User: How can a binder cover a greasy patch that is bordered by charged side chains and an exposed strand? That is the problem posed by this site on an HU domain-containing protein from Alloprevotella.

Target: MPKTIKTMLKYKVIPRKNPIDKSVKYYAQEVEQTQMSFATLCDKISHSSTATAADASAVIKEACVHALEALLDGKSVSLGDLGSLHTTIKSKGAATAKDFEPKLLRNIMIRWVRPTRFRAAFDLEKGKVRVQKV

Starting minibinder: SLSKNLSKQIIGFLINAGVFPSGKEYKKMSKKLKKVYIKFVRDLRKLFKKYGLEFPKDPKLAEFLEEVDKDMKQ

Reply: It has to bury nonpolar surface while giving the polar rim partners. At the start, binder helices 1 and 3 cover target Cys64, Val65, Leu68 and Leu72, while binder Lys32, Lys39 and Lys50 pair with target Asp55, Glu62 and Glu69. All structures and binding changes here are computed predictions, not observations.

User: Is the mutant with p.Leu2Ile, p.Leu14Phe and p.Phe40Ala a stronger binder?

Reply: No, it is predicted to be weaker, so the start remains the working design. Originally, Leu2 grazes target Arg106, Leu14 meets Cys64, and Phe40 covers Lys61, Cys64 and Val65. The mutant cannot be placed reliably. Losing the Phe40 ring may leave a hollow, but no substitution is tested alone.

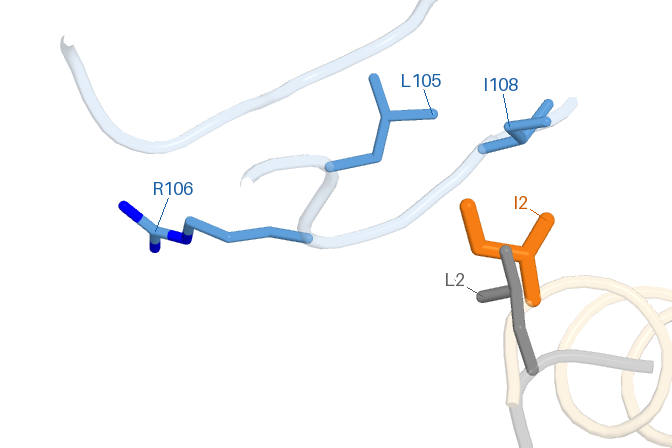
The p.Leu2Ile substitution, old side chain gray and new orange, with target Leu105, Arg106 and Ile108 in blue. Dashes in these pictures mark polar contacts in a single prediction; the discussion ignores those that don't recur across predictions.

User: With p.Val36Ile, would the binder hold on more firmly?

Reply: No, about as firmly in the model, and it is not kept. On helix 3, valine rests against target Ala58. The larger isoleucine also reaches Ala54, apparently to little effect.

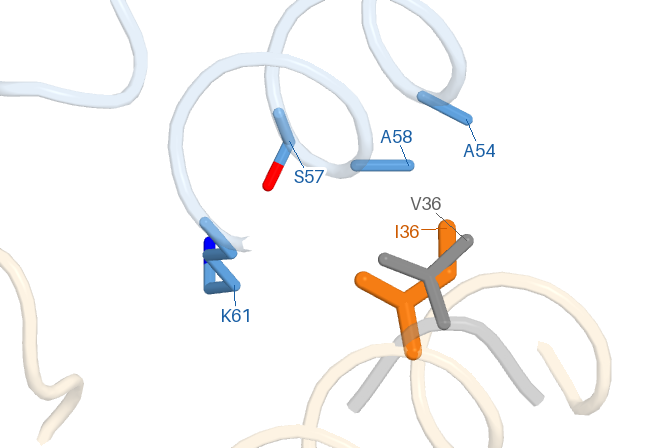
The p.Val36Ile substitution beside target Ala54, Ser57, Ala58 and Lys61.

User: Can you tell me whether p.Gln9Ile damages the interface?

Reply: No, binding is expected to hold, and Gln9 stays. This helix 1 glutamine brushes target Ile108 and Met109. Isoleucine brushes Ile108 and Ile110, probably too lightly for its greasiness to pay.

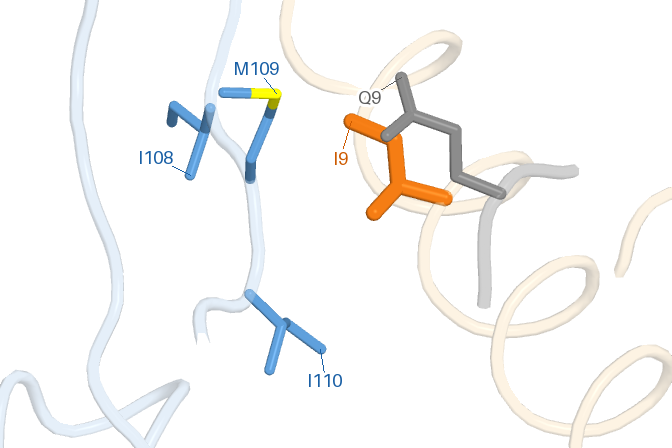
The p.Gln9Ile substitution near target Ile108, Met109 and Ile110.

User: Will p.Ile10Leu let the binder engage more strongly?

Reply: Yes, more strongly by prediction, and this becomes the working design. Ile10 on helix 1 lies against target Leu68, whereas leucine meets Leu72. Binder Asn5 gains a hydrogen bond to the target Ile108 backbone, and binder Leu6 and Phe13 reach target Leu72 and Leu85, although Phe40 leaves target Cys64. Moving the side chain's branch outward may let the whole helix settle better.

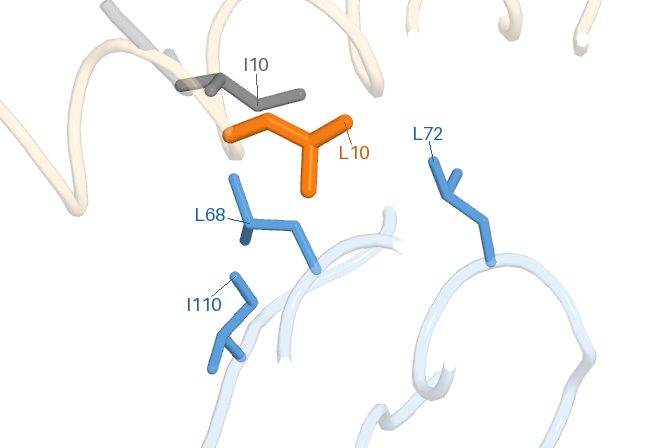
The p.Ile10Leu substitution among target Leu68, Leu72 and Ile110.

User: Is the p.Asn5His mutant a stronger binder?

Reply: No, it is predicted to bind about as well, so Asn5 stays. Both residues lean on target Asn107 and hydrogen-bond to the Ile108 backbone. Histidine's extra packing against Ile108 seems to add little.

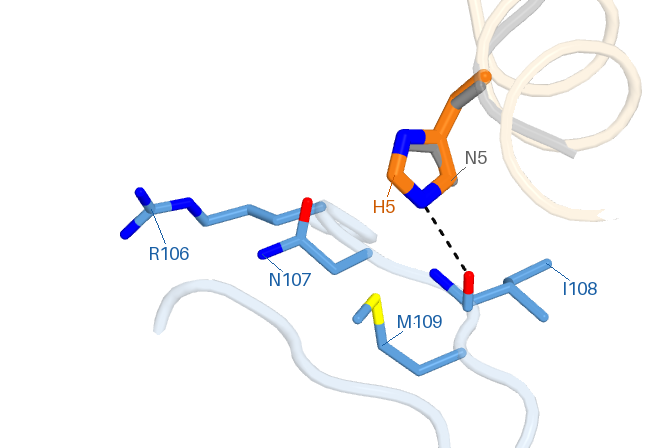
The p.Asn5His substitution along target Arg106 to Met109.

User: Would p.Leu2Ser, p.Asn5Glu and p.Phe13Leu together give a firmer hold?

Reply: No, the computed hold is far less firm, and they are dropped. In the working design, Leu2 touches target Leu105 and Ile108, Asn5 bonds to the strand, and Phe13 covers target Leu85 and Ile110. No dependable arrangement emerges for the mutant. Shrinking two nonpolar side chains plausibly loosens helix 1, though the glutamate may contribute.

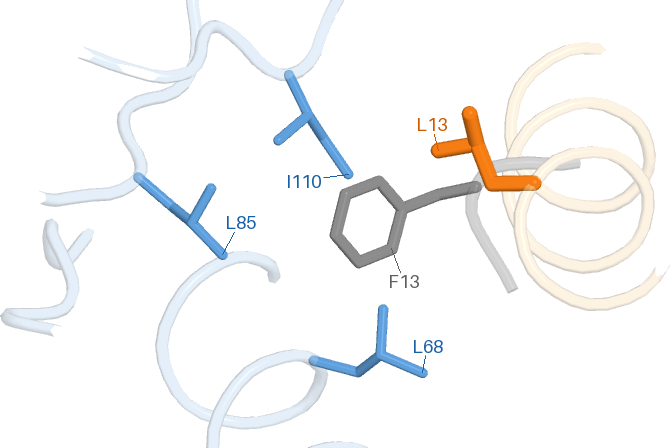
The p.Phe13Leu substitution with target Leu68, Leu85 and Ile110.

User: Do p.Leu10Ala, p.Lys32Arg and p.Lys50Leu damage the interface?

Reply: Yes, predicted binding suffers greatly, and none is kept. Beforehand, Leu10 meets target Leu72, and the lysines pair with target Asp55 and Glu69. The mutant's contacts are uncertain. Arginine retains a positive charge, so the lost bulk at position 10 and lost charge at 50 are the likelier causes.

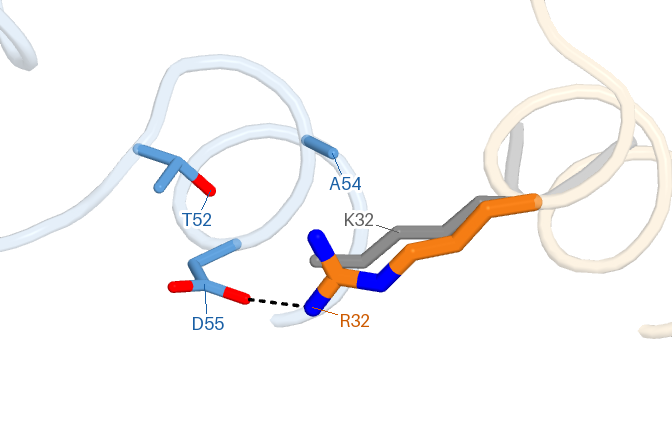
The p.Lys32Arg substitution near target Thr52, Ala54 and Asp55.

User: Will p.Leu2Glu, p.Asn5Leu and p.Lys39Arg strengthen engagement?

Reply: No, modelled engagement is far weaker, and the working design stands. Leu2 and Asn5 normally hold target Leu105, Asn107 and Ile108, while Lys39 pairs with target Glu62. The mutant has no trustworthy placement. Glutamate may suit that greasy spot poorly, and leucine's side chain cannot hydrogen-bond, but the effects are not separable.

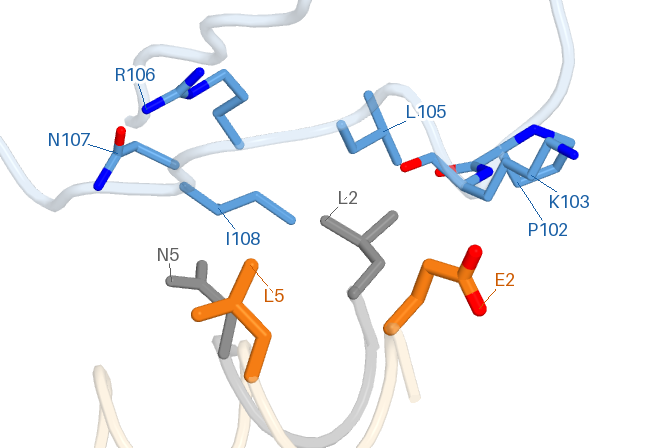
The p.Asn5Leu and p.Leu2Glu substitutions near target Leu105 to Ile108.

User: Is the mutant with p.Leu10Phe, p.Phe40Ile and p.Leu44Glu a stronger binder?

Reply: No, it is predicted to be far weaker and is discarded. Leu10 sits against target Leu72, Phe40 covers Lys61 and Val65, and Leu44 skims Val65 and Leu68. Without a credible mutant complex, crowding at 10, lost coverage at 40 and a buried charge at 44 all remain possible explanations.

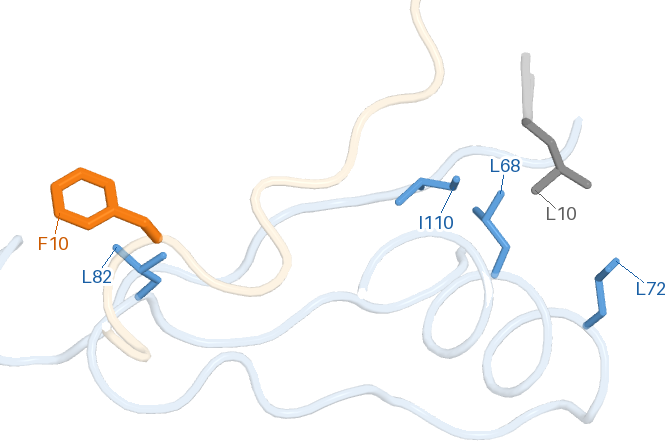
The p.Leu10Phe substitution, overlaid on the working design's pose, with target Leu68, Leu72, Leu82 and Ile110.

User: With p.Asn5Lys, would the binder hold more firmly?

Reply: No, about as firmly by prediction, so Asn5 remains. Lysine trades the contacts with target Asn107 and Ile108 for a hydrogen bond to the Arg106 backbone, seemingly an even exchange.

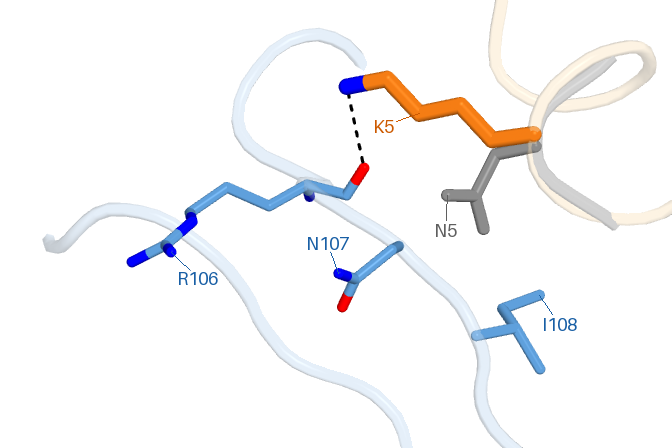
The p.Asn5Lys substitution beside target Arg106, Asn107 and Ile108.

User: Does p.Ala17Leu harm the interface?

Reply: No, it is expected to benefit binding greatly, and it joins the working design. Ala17 on helix 1 has no lasting target contact. Leucine just reaches target Phe38 and Cys64, and binder Phe13 gains packing against target Leu68. It may extend the nonpolar face, though such light contacts do not fully explain so large a gain.

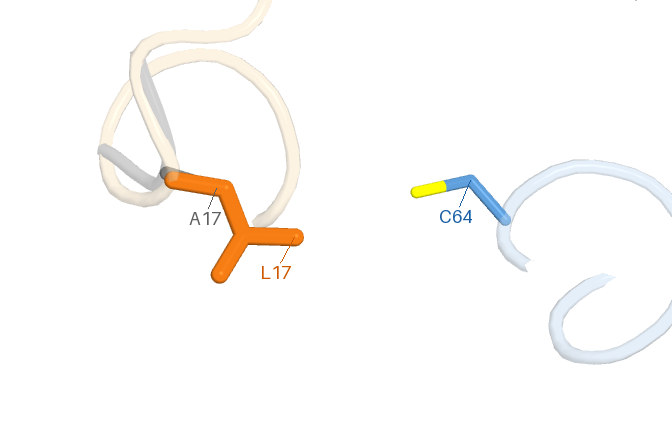
The p.Ala17Leu substitution with target Cys64.

User: Will p.Lys24Glu let the binder engage more strongly?

Reply: No, about as strongly in the model, and Lys24 stays. Neither residue on helix 2 keeps contact with the target, which probably explains why reversing the charge matters little.

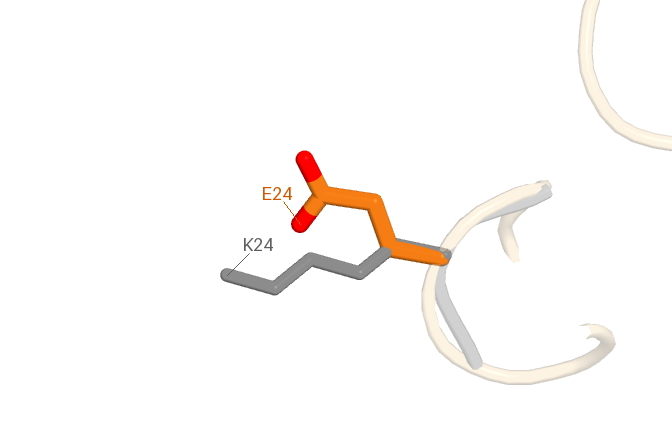
The p.Lys24Glu substitution, with no target residue close enough to draw.

User: Is the p.Tyr37Met mutant a stronger binder?

Reply: No, its computed binding is similar, and it is set aside. Tyr37 on helix 3 both lies against and hydrogen-bonds to target Lys61. Methionine keeps only the packing, while the binder Val19 backbone picks up a bond to Lys61, perhaps compensating.

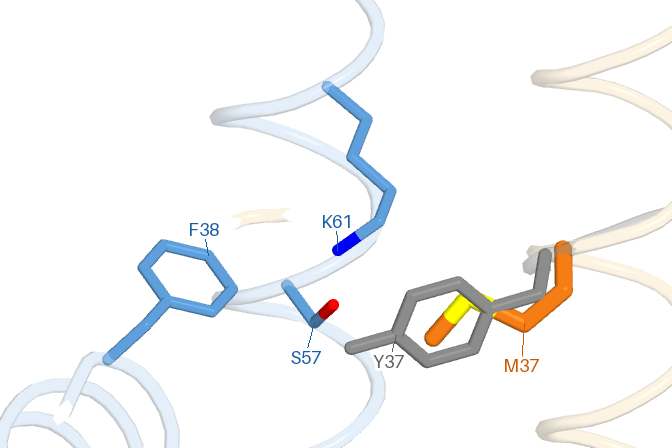
The p.Tyr37Met substitution near target Phe38, Ser57 and Lys61.

User: Would p.Asn5Gln give a firmer hold?

Reply: No, the predicted hold is about the same, so Asn5 stays. Asparagine bonds to the backbone of target Ile108, and glutamine bonds to that of Asn107 too. However, binder Leu6 loses its packing against Ile108, possibly cancelling any gain.

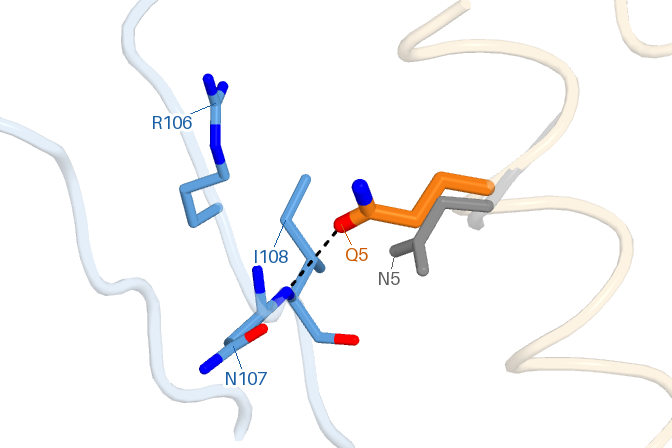
The p.Asn5Gln substitution beside target Arg106, Asn107 and Ile108.

User: Do p.Val36Ile, p.Tyr37Asn and p.Ala62Glu damage the interface?

Reply: No, they are predicted to benefit binding, and all enter the working design. Ile36 adds target Ala54 to its Ala58 contact. Asn37 gives up tyrosine's packing but still hydrogen-bonds to target Lys61, which also gains the binder Val19 backbone as a partner. Binder position 62, on helix 4, stays clear of the target. Both Ile36 and the Val19 bond appear in earlier neutral mutants, so the source of the gain is unclear.

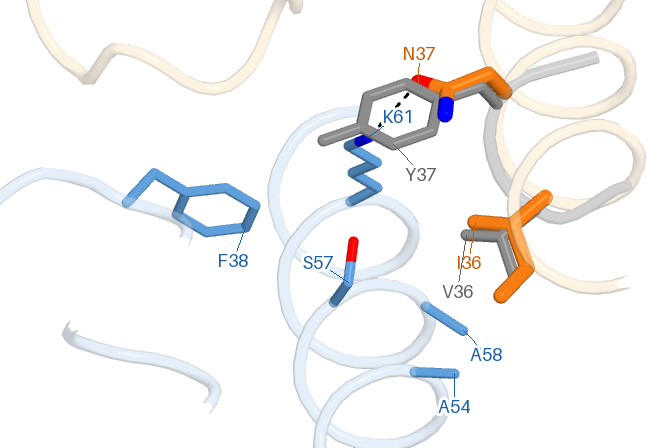
The p.Val36Ile and p.Tyr37Asn substitutions with target Phe38, Ala54, Ser57, Ala58 and Lys61.

User: Will p.Leu6Met strengthen engagement?

Reply: No, modelled engagement is about as strong, and Leu6 stays. Either side chain spans target Leu72 and Ile108 from helix 1, suggesting that similar nonpolar bulk suffices.

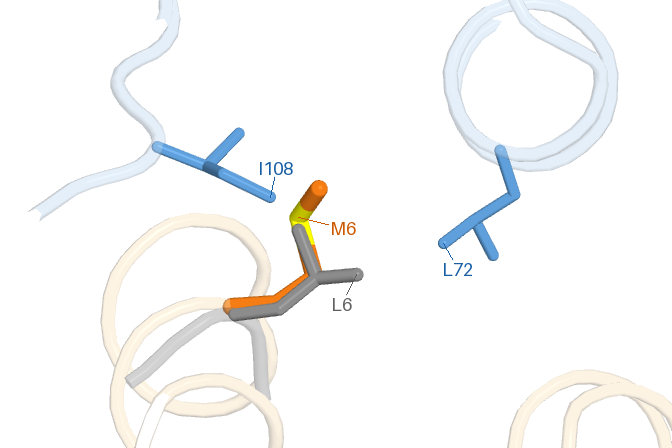
The p.Leu6Met substitution with target Leu72 and Ile108.

User: Is the p.Tyr51His mutant a stronger binder?

Reply: No, it is expected to bind about as well and is not kept. Tyr51 on helix 3 lies across target Glu69, Leu72 and Asp73. Histidine covers less but preserves the Leu72 contact and a hydrogen bond to Asp73, which may be enough.

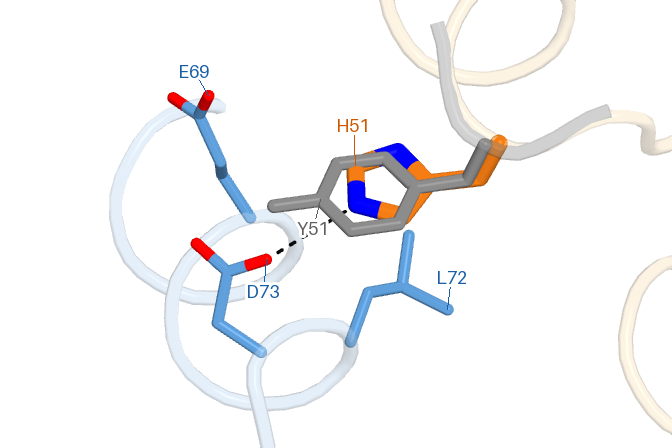
The p.Tyr51His substitution near target Glu69, Leu72 and Asp73.

User: Which design is best overall, and what does this target want?

Reply: The best carries p.Ile10Leu, p.Ala17Leu, p.Val36Ile, p.Tyr37Asn and p.Ala62Glu. It is predicted to bind far better than the start, with a confidently modelled interface.

Final design: SLSKNLSKQLIGFLINLGVFPSGKEYKKMSKKLKKINIKFVRDLRKLFKKYGLEFPKDPKLEEFLEEVDKDMKQ

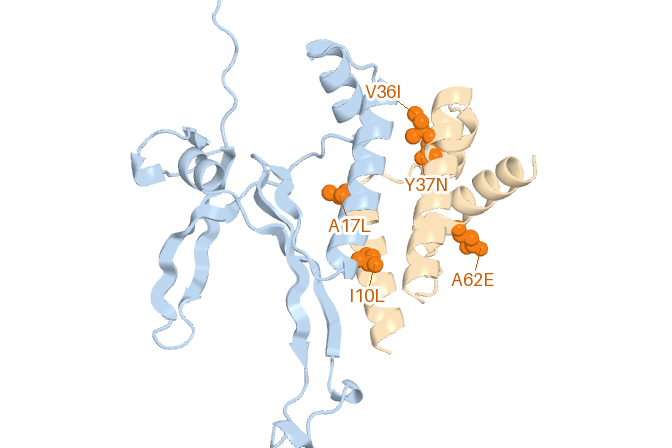
The final complex, target pale blue and binder pale orange, with side chains that differ from the start as orange spheres.

The predictions favor a broad nonpolar face. Binder Leu6, Leu10, Phe13, Leu14, Phe40, Leu44 and Leu47 cover the target helix from Cys64 to Leu72 and the neighbouring strands, with Leu2 reaching target Leu105. Leucines at binder positions 10 and 17 have the clearest individual support.

Around the rim, the favored design pairs Lys32, Lys39 and Lys50 with target acids, and offers hydrogen bonds from Asn37 and the Val19 backbone to target Lys61. Binder position 5 accepts asparagine, histidine, lysine or glutamine, each able to bond to the target strand's backbone, and position 51 accepts tyrosine or histidine.

The predictions argue against shrinking the nonpolar anchors, putting charge at binder positions 2 or 44, or removing a rim salt bridge, although those warnings all come from combined substitutions.